Engineer: The target is an anti-sigma factor antagonist from Alphaproteobacteria.

Its sequence: MNIAEKTESGVKILMLSGRIDGQTAGELEAATSGLFDREDKLVLDLSGVAFVSSAGLRVILIGAKKMTARKAAYGLCGVRPEVMDVFKMSGFNKILTFYDDLGTALGVLGG

The starting antibody Fv, numbered sequentially along each chain: VH: EVQLLESGGGLVQPGGSLRLSCAASGFTLEEADMAWVRQAPGKGLEWVSRIMWLMDLTHYADSVKGRFTISRDNSKNTLYLQMNSLRAEDTAVYYCAGVDLEYFYRSDDFLGFEYEHWGQGTLVTVSS VL: DIQMTQSPSSLSASVGDRVTITCRASQSVRDYLAWYQQKPGKAPKLLIYKASTLHTGVPSRFSGSGSGTEFSLTISGLQPDDFATYYCQQLRPESLTFGQGTKVEIK

This is the structural model for those sequences.
Amino acid sequence: MNIAEKTESGVKILMLSGRIDGQTAGELEAATSGLFDREDKLVLDLSGVAFVSSAGLRVILIGAKKMTARKAAYGLCGVRPEVMDVFKMSGFNKILTFYDDLGTALGVLGG
Amino acid sequence: EVQLLESGGGLVQPGGSLRLSCAASGFTLEEADMAWVRQAPGKGLEWVSRIMWLMDLTHYADSVKGRFTISRDNSKNTLYLQMNSLRAEDTAVYYCAGVDLEYFYRSDDFLGFEYEHWGQGTLVTVSS
Amino acid sequence: DIQMTQSPSSLSASVGDRVTITCRASQSVRDYLAWYQQKPGKAPKLLIYKASTLHTGVPSRFSGSGSGTEFSLTISGLQPDDFATYYCQQLRPESLTFGQGTKVEIK
Repeated sequence: MNIAEKTESGVKILMLSGRIDGQTAGELEAATSGLFDREDKLVLDLSGVAFVSSAGLRVILIGAKKMTARKAAYGLCGVRPEVMDVFKMSGFNKILTFYDDLGTALGVLGG
Repeated sequence: EVQLLESGGGLVQPGGSLRLSCAASGFTLEEADMAWVRQAPGKGLEWVSRIMWLMDLTHYADSVKGRFTISRDNSKNTLYLQMNSLRAEDTAVYYCAGVDLEYFYRSDDFLGFEYEHWGQGTLVTVSS
Repeated sequence: DIQMTQSPSSLSASVGDRVTITCRASQSVRDYLAWYQQKPGKAPKLLIYKASTLHTGVPSRFSGSGSGTEFSLTISGLQPDDFATYYCQQLRPESLTFGQGTKVEIK
């Protein structure tokens, strides 16, 4: 998978592409563990992500737990319908914050 | 070895209350999706409630909403079911069930809600 | 809640038989369906998840199929250890309902 990082409008952004599965979830975990501990505003851009397995879901949910505990802002954007179904089936769509796209996320969190 | 051990069952009158406990060993409840499932004598399985590791997100079967509360104490690695306003139809063996989400989520094909670990159950009898 | 209906409620079969149990959901659950086996006096045991995937250690004579609202569990070449009650469970959020069960008895 590909992971690109940038900061825009005071928001840390990880732009993800490819598959988040048992073979790649470790890369995502390595890229995110420090960010979950220190960032006040973080967005995962899933617009390039075609597939999320339960291994990938675990990493995203660890972020939700850590960021919520620190009262930090955390959300996902650009989630494709088939990937959104994974979040809905688990019920995590009710506790994660989703934005339609990166521009929307930055409009809410930026400043 | 994973073990789930239920306790707190017994005989109670209609309208009464009981609190069931499920002590876990061999895995950490904080990182698990946990549930209560009941089985009336001679009947099938009925899902009662679940609690997810993340922010204690809870769900209840319609038959128990407003009367039962699922909770856990991570420091004691123990799951609870508080049952209030008990009715004769709540008479059942109550099973504690769960899945370790860390192990479960490392699988590409497993979404974390199929219950792999079960206790032996505790009997609740609601009778006057 | 999503209602799950199993059929038959019971069946009698001999060792070596092929048996099929069906499960119907009142609305689509896609492939989020599990099958469990329960023997008298014991807790249930997970057999199949995601409609068709065998859980670790489950014999290959068990198979699951279906999606949406209709599912089946098949046992090809029934063994003495397979006489038990079988339950389907749907896994949509907020409601994790079981079917009423199918008892498989020795003929």

Analyst: All structures and changes in binding described here are predicted, not measured.

Engineer: The first trial takes heavy-chain leucine 54 to glycine, heavy-chain phenylalanine 113 to tyrosine and light-chain arginine 92 to isoleucine. What happens?

Analyst: It comes out behind the starting design, our parent, in the prediction. Heavy-chain Leu54, in CDR-H2, lies against target Leu61, Ala64, Lys65, Phe92 and Ile95. Phe113 rests on target Ser90, and Arg92 grazes target Met89. The variant has no reliable pose, but glycine plausibly leaves that largely hydrophobic patch uncovered.

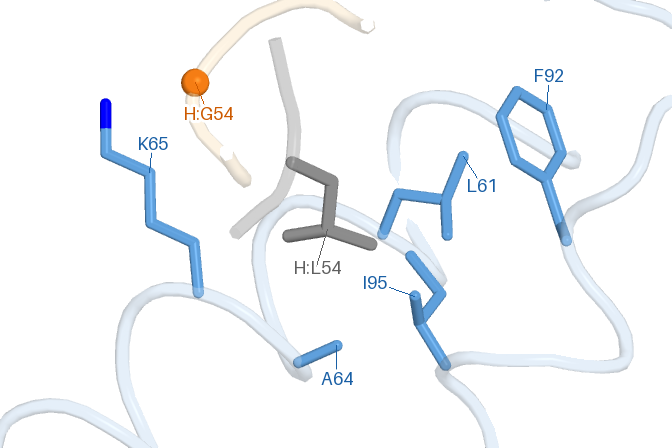
Heavy-chain leucine 54 to glycine near target Leu61, Phe92 and Ile95, with the old side chain gray, the new orange and the target blue. The close-ups each come from a single predicted structure, whose polar contacts are dashed; the discussion ignores those that don't recur across predictions.

Engineer: What about heavy-chain arginine 50 to phenylalanine with leucine 57 to methionine?

Analyst: The prediction puts the pair behind. In the parent's CDR-H2, Arg50 hydrogen-bonds to the backbone of target Ser90 and Leu57 contacts target Ile95. Phenylalanine cannot make that bond, which may matter, though the new arrangement is uncertain.

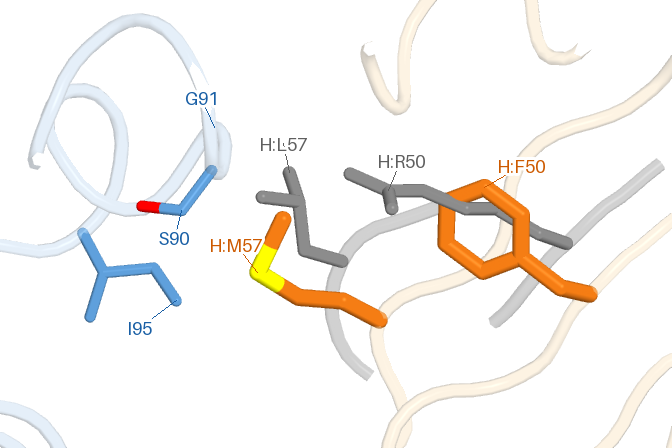
Heavy-chain leucine 57 to methionine and arginine 50 to phenylalanine, with target Ser90, Gly91 and Ile95.

Engineer: And heavy-chain arginine 50 to tyrosine, glutamate 102 to tyrosine and tyrosine 105 to leucine?

Analyst: That comes out far behind in the prediction. Besides Arg50's bond, it puts two CDR-H3 contacts at risk: Glu102's salt bridge to target Arg58, and Tyr105's packing against target Ser54, Leu57 and Arg58. Losing the charge pair could contribute, but no dependable pose emerges.

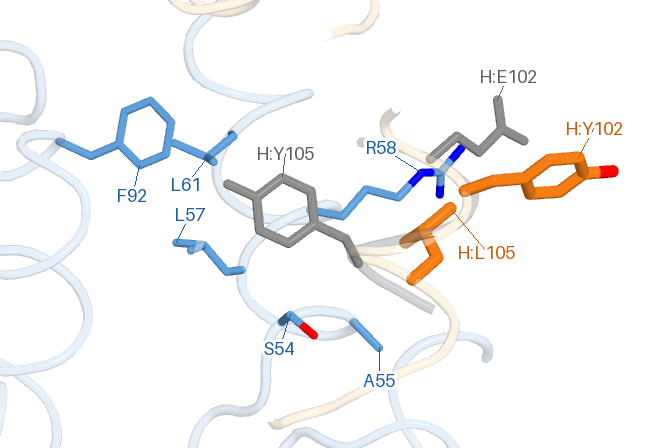
Heavy-chain tyrosine 105 to leucine and glutamate 102 to tyrosine, overlaid on the parent's pose near target Ser54, Leu57 and Arg58.

Engineer: How does heavy-chain leucine 57 to isoleucine do alone?

Analyst: It falls behind in the prediction. Leucine touches target Ile95, while isoleucine leaves the pose unsettled. Both are hydrophobic and equal in size, so branching nearer the backbone may suit this position less well.

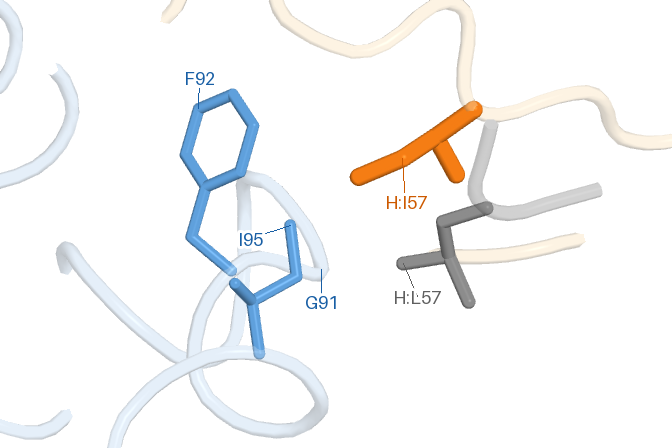
Heavy-chain leucine 57 to isoleucine, with target Gly91, Phe92 and Ile95.

Engineer: Take heavy-chain glutamate 102 to phenylalanine and serine 107 to glycine, plus light-chain proline 93 to aspartate.

Analyst: In the prediction, this comes out behind, and its placement is unclear. The Glu102 salt bridge cannot survive, and glycine may loosen the loop where Ser107's backbone bonds to target Ser54. Light-chain Pro93, in CDR-L3, sits against target Lys88 through Gly91, where a charge may be costly to bury.

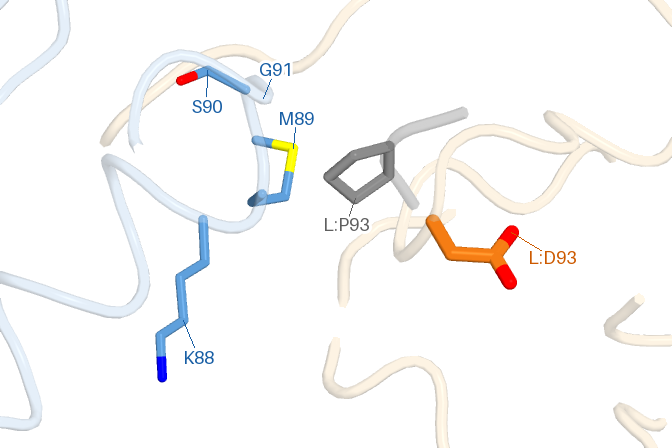
Light-chain proline 93 to aspartate, overlaid on the parent's pose beside target Lys88 through Gly91.

Engineer: What of heavy-chain leucine 54 to asparagine with leucine 111 to methionine?

Analyst: The parent stays ahead in the prediction. Leu111, in CDR-H3, only brushes target Ser54 and Met89, whereas Leu54 covers the patch around target Leu61. Polar asparagine probably suits that patch poorly, although the variant's contacts cannot be established.

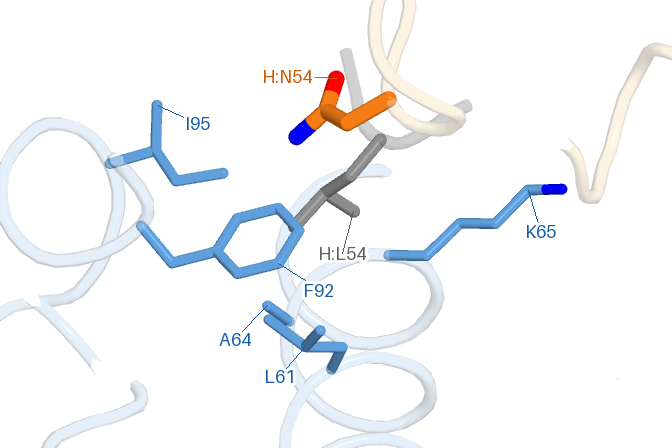
Heavy-chain leucine 54 to asparagine, overlaid on the parent's pose near target Leu61, Phe92 and Ile95.

Engineer: Consider heavy-chain tyrosine 105 to arginine, with light-chain proline 93 to glycine and glutamate 94 to lysine.

Analyst: This trial lands far behind in the prediction, with no trustworthy pose. Light-chain Glu94 forms a salt bridge with target Lys94, so reversing its charge could bring repulsion. The ring contacts of Tyr105 and Pro93 go too, so the cause cannot be isolated.

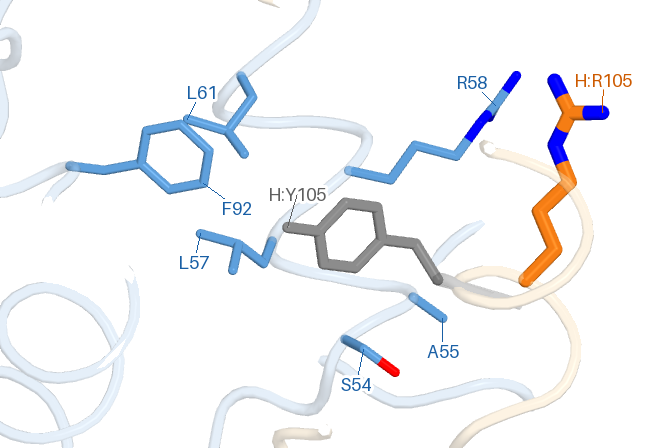
Heavy-chain tyrosine 105 to arginine, overlaid on the parent's pose near target Ser54, Leu57 and Arg58.

Engineer: And heavy-chain tyrosine 105 to phenylalanine, with light-chain arginine 30 to leucine and glutamate 94 to tryptophan?

Analyst: Behind in the prediction. Phenylalanine keeps the ring, but the light chain gives up two salt bridges: CDR-L1's Arg30 to target Asp85, and Glu94 to target Lys94. That is a plausible cost, though the pose is too doubtful to confirm it.

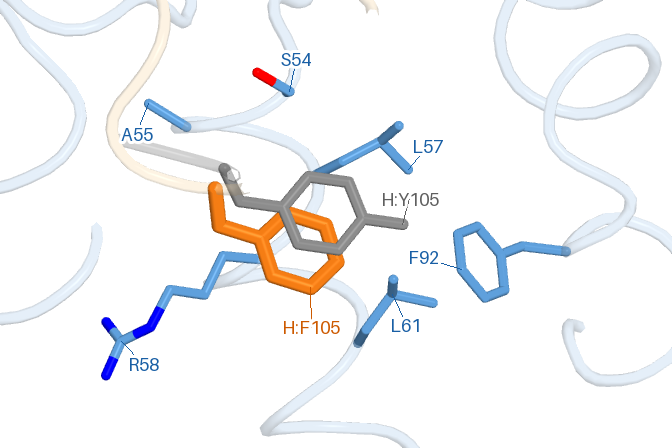
Heavy-chain tyrosine 105 to phenylalanine, with target Ser54, Leu57 and Arg58.

Engineer: How about heavy-chain leucine 101 to phenylalanine, phenylalanine 104 to methionine and phenylalanine 110 to glutamine?

Analyst: These CDR-H3 replacements come out ahead in the prediction and form the new parent. Leu101 has no lasting contact, but Phe101 reaches target Arg58 and Ile62. Positions 104 and 110 trade backbone hydrogen bonds to target Ser54 for glancing contact. Heavy-chain Met55 gains target Ala64, while light-chain Arg30 loses its salt bridge. The new packing may outweigh those losses.

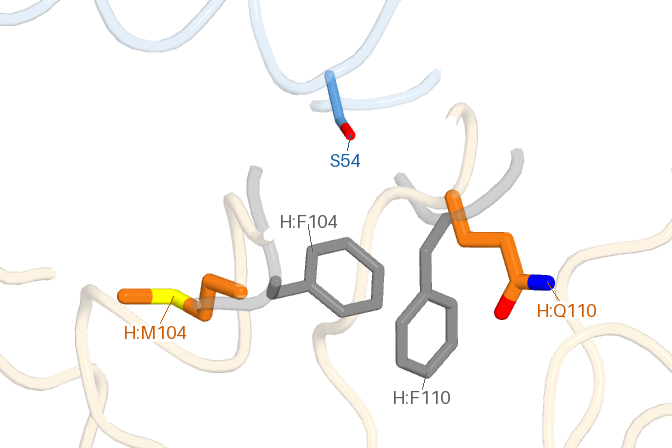
Heavy-chain phenylalanine 110 to glutamine and phenylalanine 104 to methionine, beside target Ser54.

Engineer: From there, what about heavy-chain leucine 57 to phenylalanine, aspartate 109 to alanine and phenylalanine 113 to isoleucine?

Analyst: The set comes out behind in the prediction. Phe57 adds target Lys94 to its Ile95 contact, and heavy-chain Met55 gains target Lys65. However, heavy-chain Trp53 loses Lys65, and Leu54 loses target Phe92 and Ile95. Position 109's faint contact moves from target Ser53 and Ser54 to Phe51, and 113 drops its light hold on target Ser90 and Phe92. The bulkier ring at 57 may displace its neighbors.

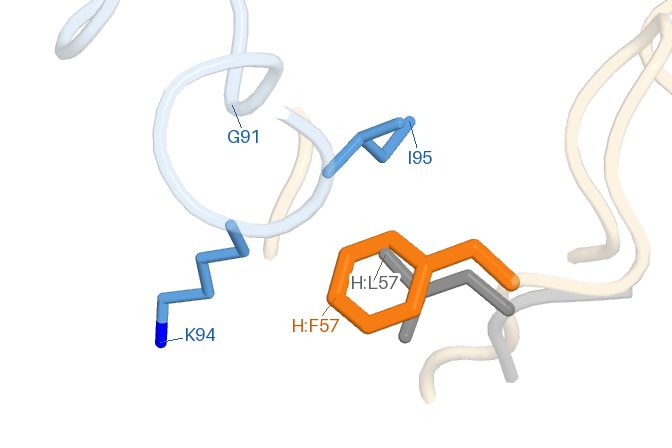
Heavy-chain leucine 57 to phenylalanine, with target Gly91, Lys94 and Ile95.

Engineer: And heavy-chain tyrosine 105 to lysine with glutamine 110 to proline?

Analyst: The prediction places this ahead, so it becomes the parent. Tyr105 lies against target Leu57, Arg58 and Leu61, whereas lysine merely skims target Ser54 and Ala55. Pro110 settles on target Ser53 and Val86, and the pose shifts. Heavy-chain Glu31 gains a salt bridge to Arg58, and Trp53 picks up Leu57 and Arg58. Trp53 and Leu54 give up packing on target Lys65, and Leu54 also leaves target Phe92. Removing tyrosine may make room for tryptophan, while proline may stiffen the loop.

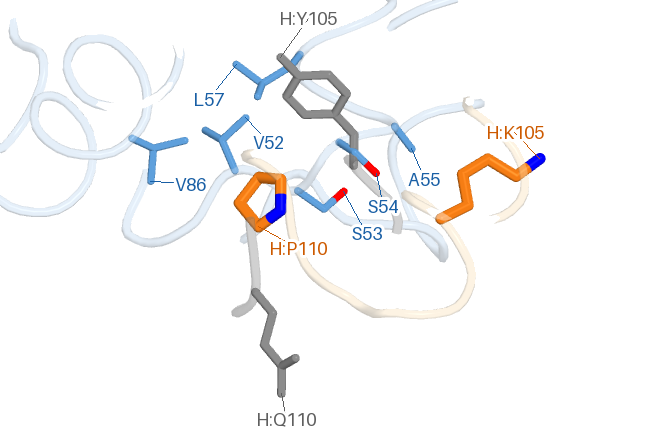
Heavy-chain tyrosine 105 to lysine and glutamine 110 to proline near target Ser53, Ser54 and Val86, with the old binder overlaid on the new pose.

Engineer: What follows from heavy-chain arginine 50 to leucine with leucine 111 to alanine?

Analyst: They come out far behind in the prediction, without a credible pose. Leu111 now presses against target Met89 and Ser90, and alanine is probably too short to do so. Leucine at 50 also cannot supply arginine's hydrogen bond to the Ser90 backbone.

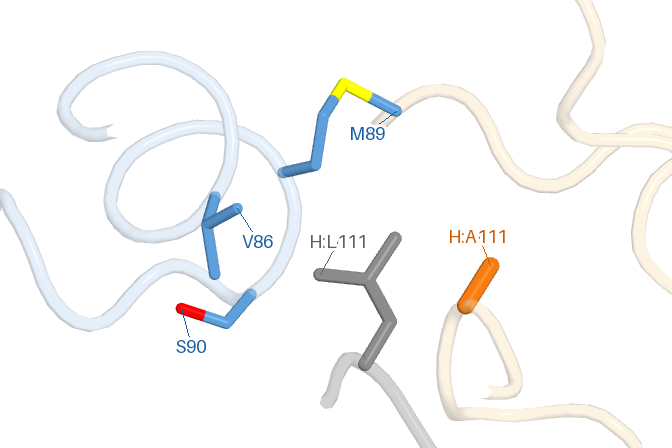
Heavy-chain leucine 111 to alanine, overlaid on the parent's pose near target Val86, Met89 and Ser90.

Engineer: What does heavy-chain glycine 112 to phenylalanine do?

Analyst: It comes out ahead in the prediction and is carried forward. Glycine makes no persistent contact, while the ring rests on target Ser54. Heavy-chain Trp53 also reaches Ser54, and Asp108 gains target Phe51. This single replacement earns the credit, probably by filling unused space beside CDR-H3.

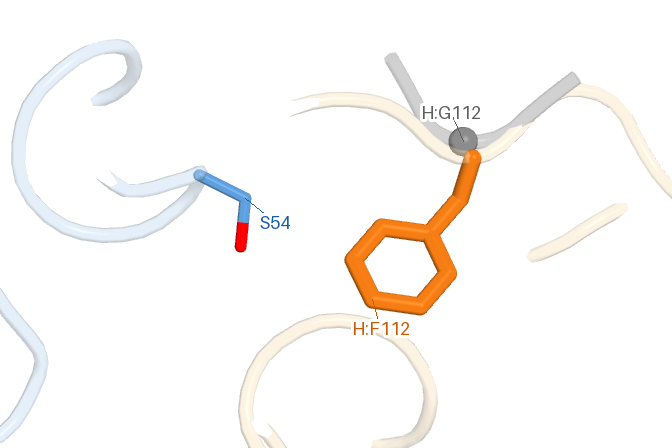
Heavy-chain glycine 112 to phenylalanine, beside target Ser54.

Engineer: And heavy-chain glutamate 31 to aspartate with tryptophan 53 to valine?

Analyst: The prediction leaves them far behind. Asp31, in CDR-H1, keeps the salt bridge to target Arg58 but loses glutamate's packing. Trp53 spans target Ser54, Leu57, Arg58, Leu61 and Phe92, and valine just grazes the last two. Heavy-chain Leu57 gains target Ile95, but Asp108 loses target Phe51 and Leu111 loses target Val86. The missing indole is the likeliest cause.

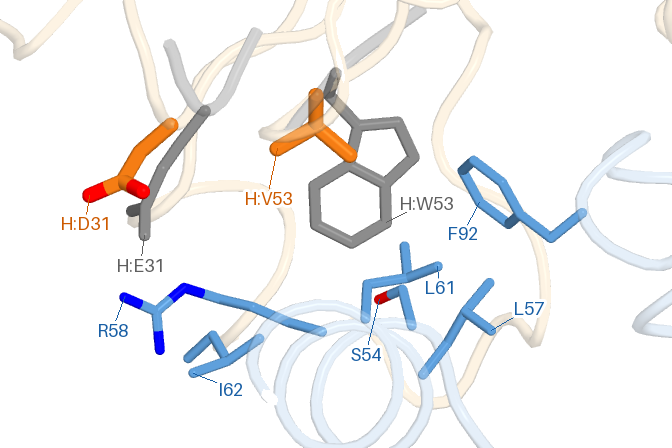
Heavy-chain tryptophan 53 to valine and glutamate 31 to aspartate, with target Leu57, Arg58, Leu61 and Phe92.

Engineer: Which design is best overall?

Analyst: The one with heavy-chain Phe101, Met104, Lys105, Pro110 and Phe112. It comes out far ahead of the start in the prediction, with a confidently modelled interface.

Its sequence: VH: EVQLLESGGGLVQPGGSLRLSCAASGFTLEEADMAWVRQAPGKGLEWVSRIMWLMDLTHYADSVKGRFTISRDNSKNTLYLQMNSLRAEDTAVYYCAGVDFEYMKRSDDPLFFEYEHWGQGTLVTVSS VL: DIQMTQSPSSLSASVGDRVTITCRASQSVRDYLAWYQQKPGKAPKLLIYKASTLHTGVPSRFSGSGSGTEFSLTISGLQPDDFATYYCQQLRPESLTFGQGTKVEIK

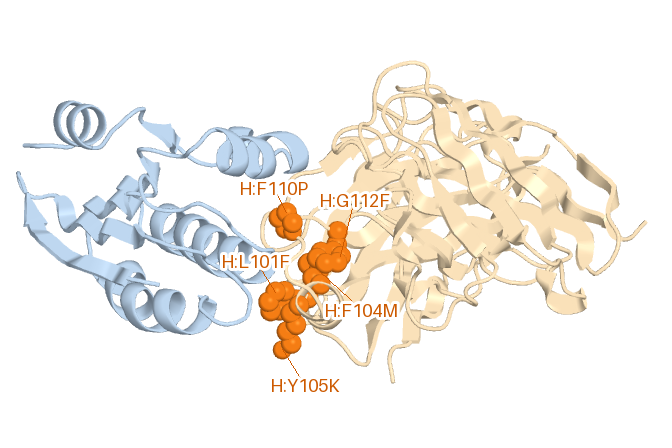
The final complex, with the target pale blue, the binder pale orange and side chains that differ from the start as orange spheres.

Engineer: What does this target want from a binder?

Analyst: The predictions favor hydrophobic cover for its helices. On the heavy chain, that means a large aromatic at 53 over target Leu57, Leu61 and Phe92, with leucines at 54 and 57. In CDR-H3, they favor rings at 101 and 112 near target Arg58 and Ser54, proline at 110 against target Val86, and leucine at 111 against target Met89, which light-chain Tyr32 and Pro93 also cover.

They also favor complementary charges: heavy-chain Glu30, Glu31 and Asp108 facing target Lys65, Arg58 and Arg19, and light-chain Arg30 and Glu94 facing target Asp85 and Lys94.

They disfavor shrinking heavy-chain 53, 54 or 111, replacing heavy-chain Arg50, or removing light-chain Glu94's negative charge. Those warnings come from combined replacements, so each is tentative.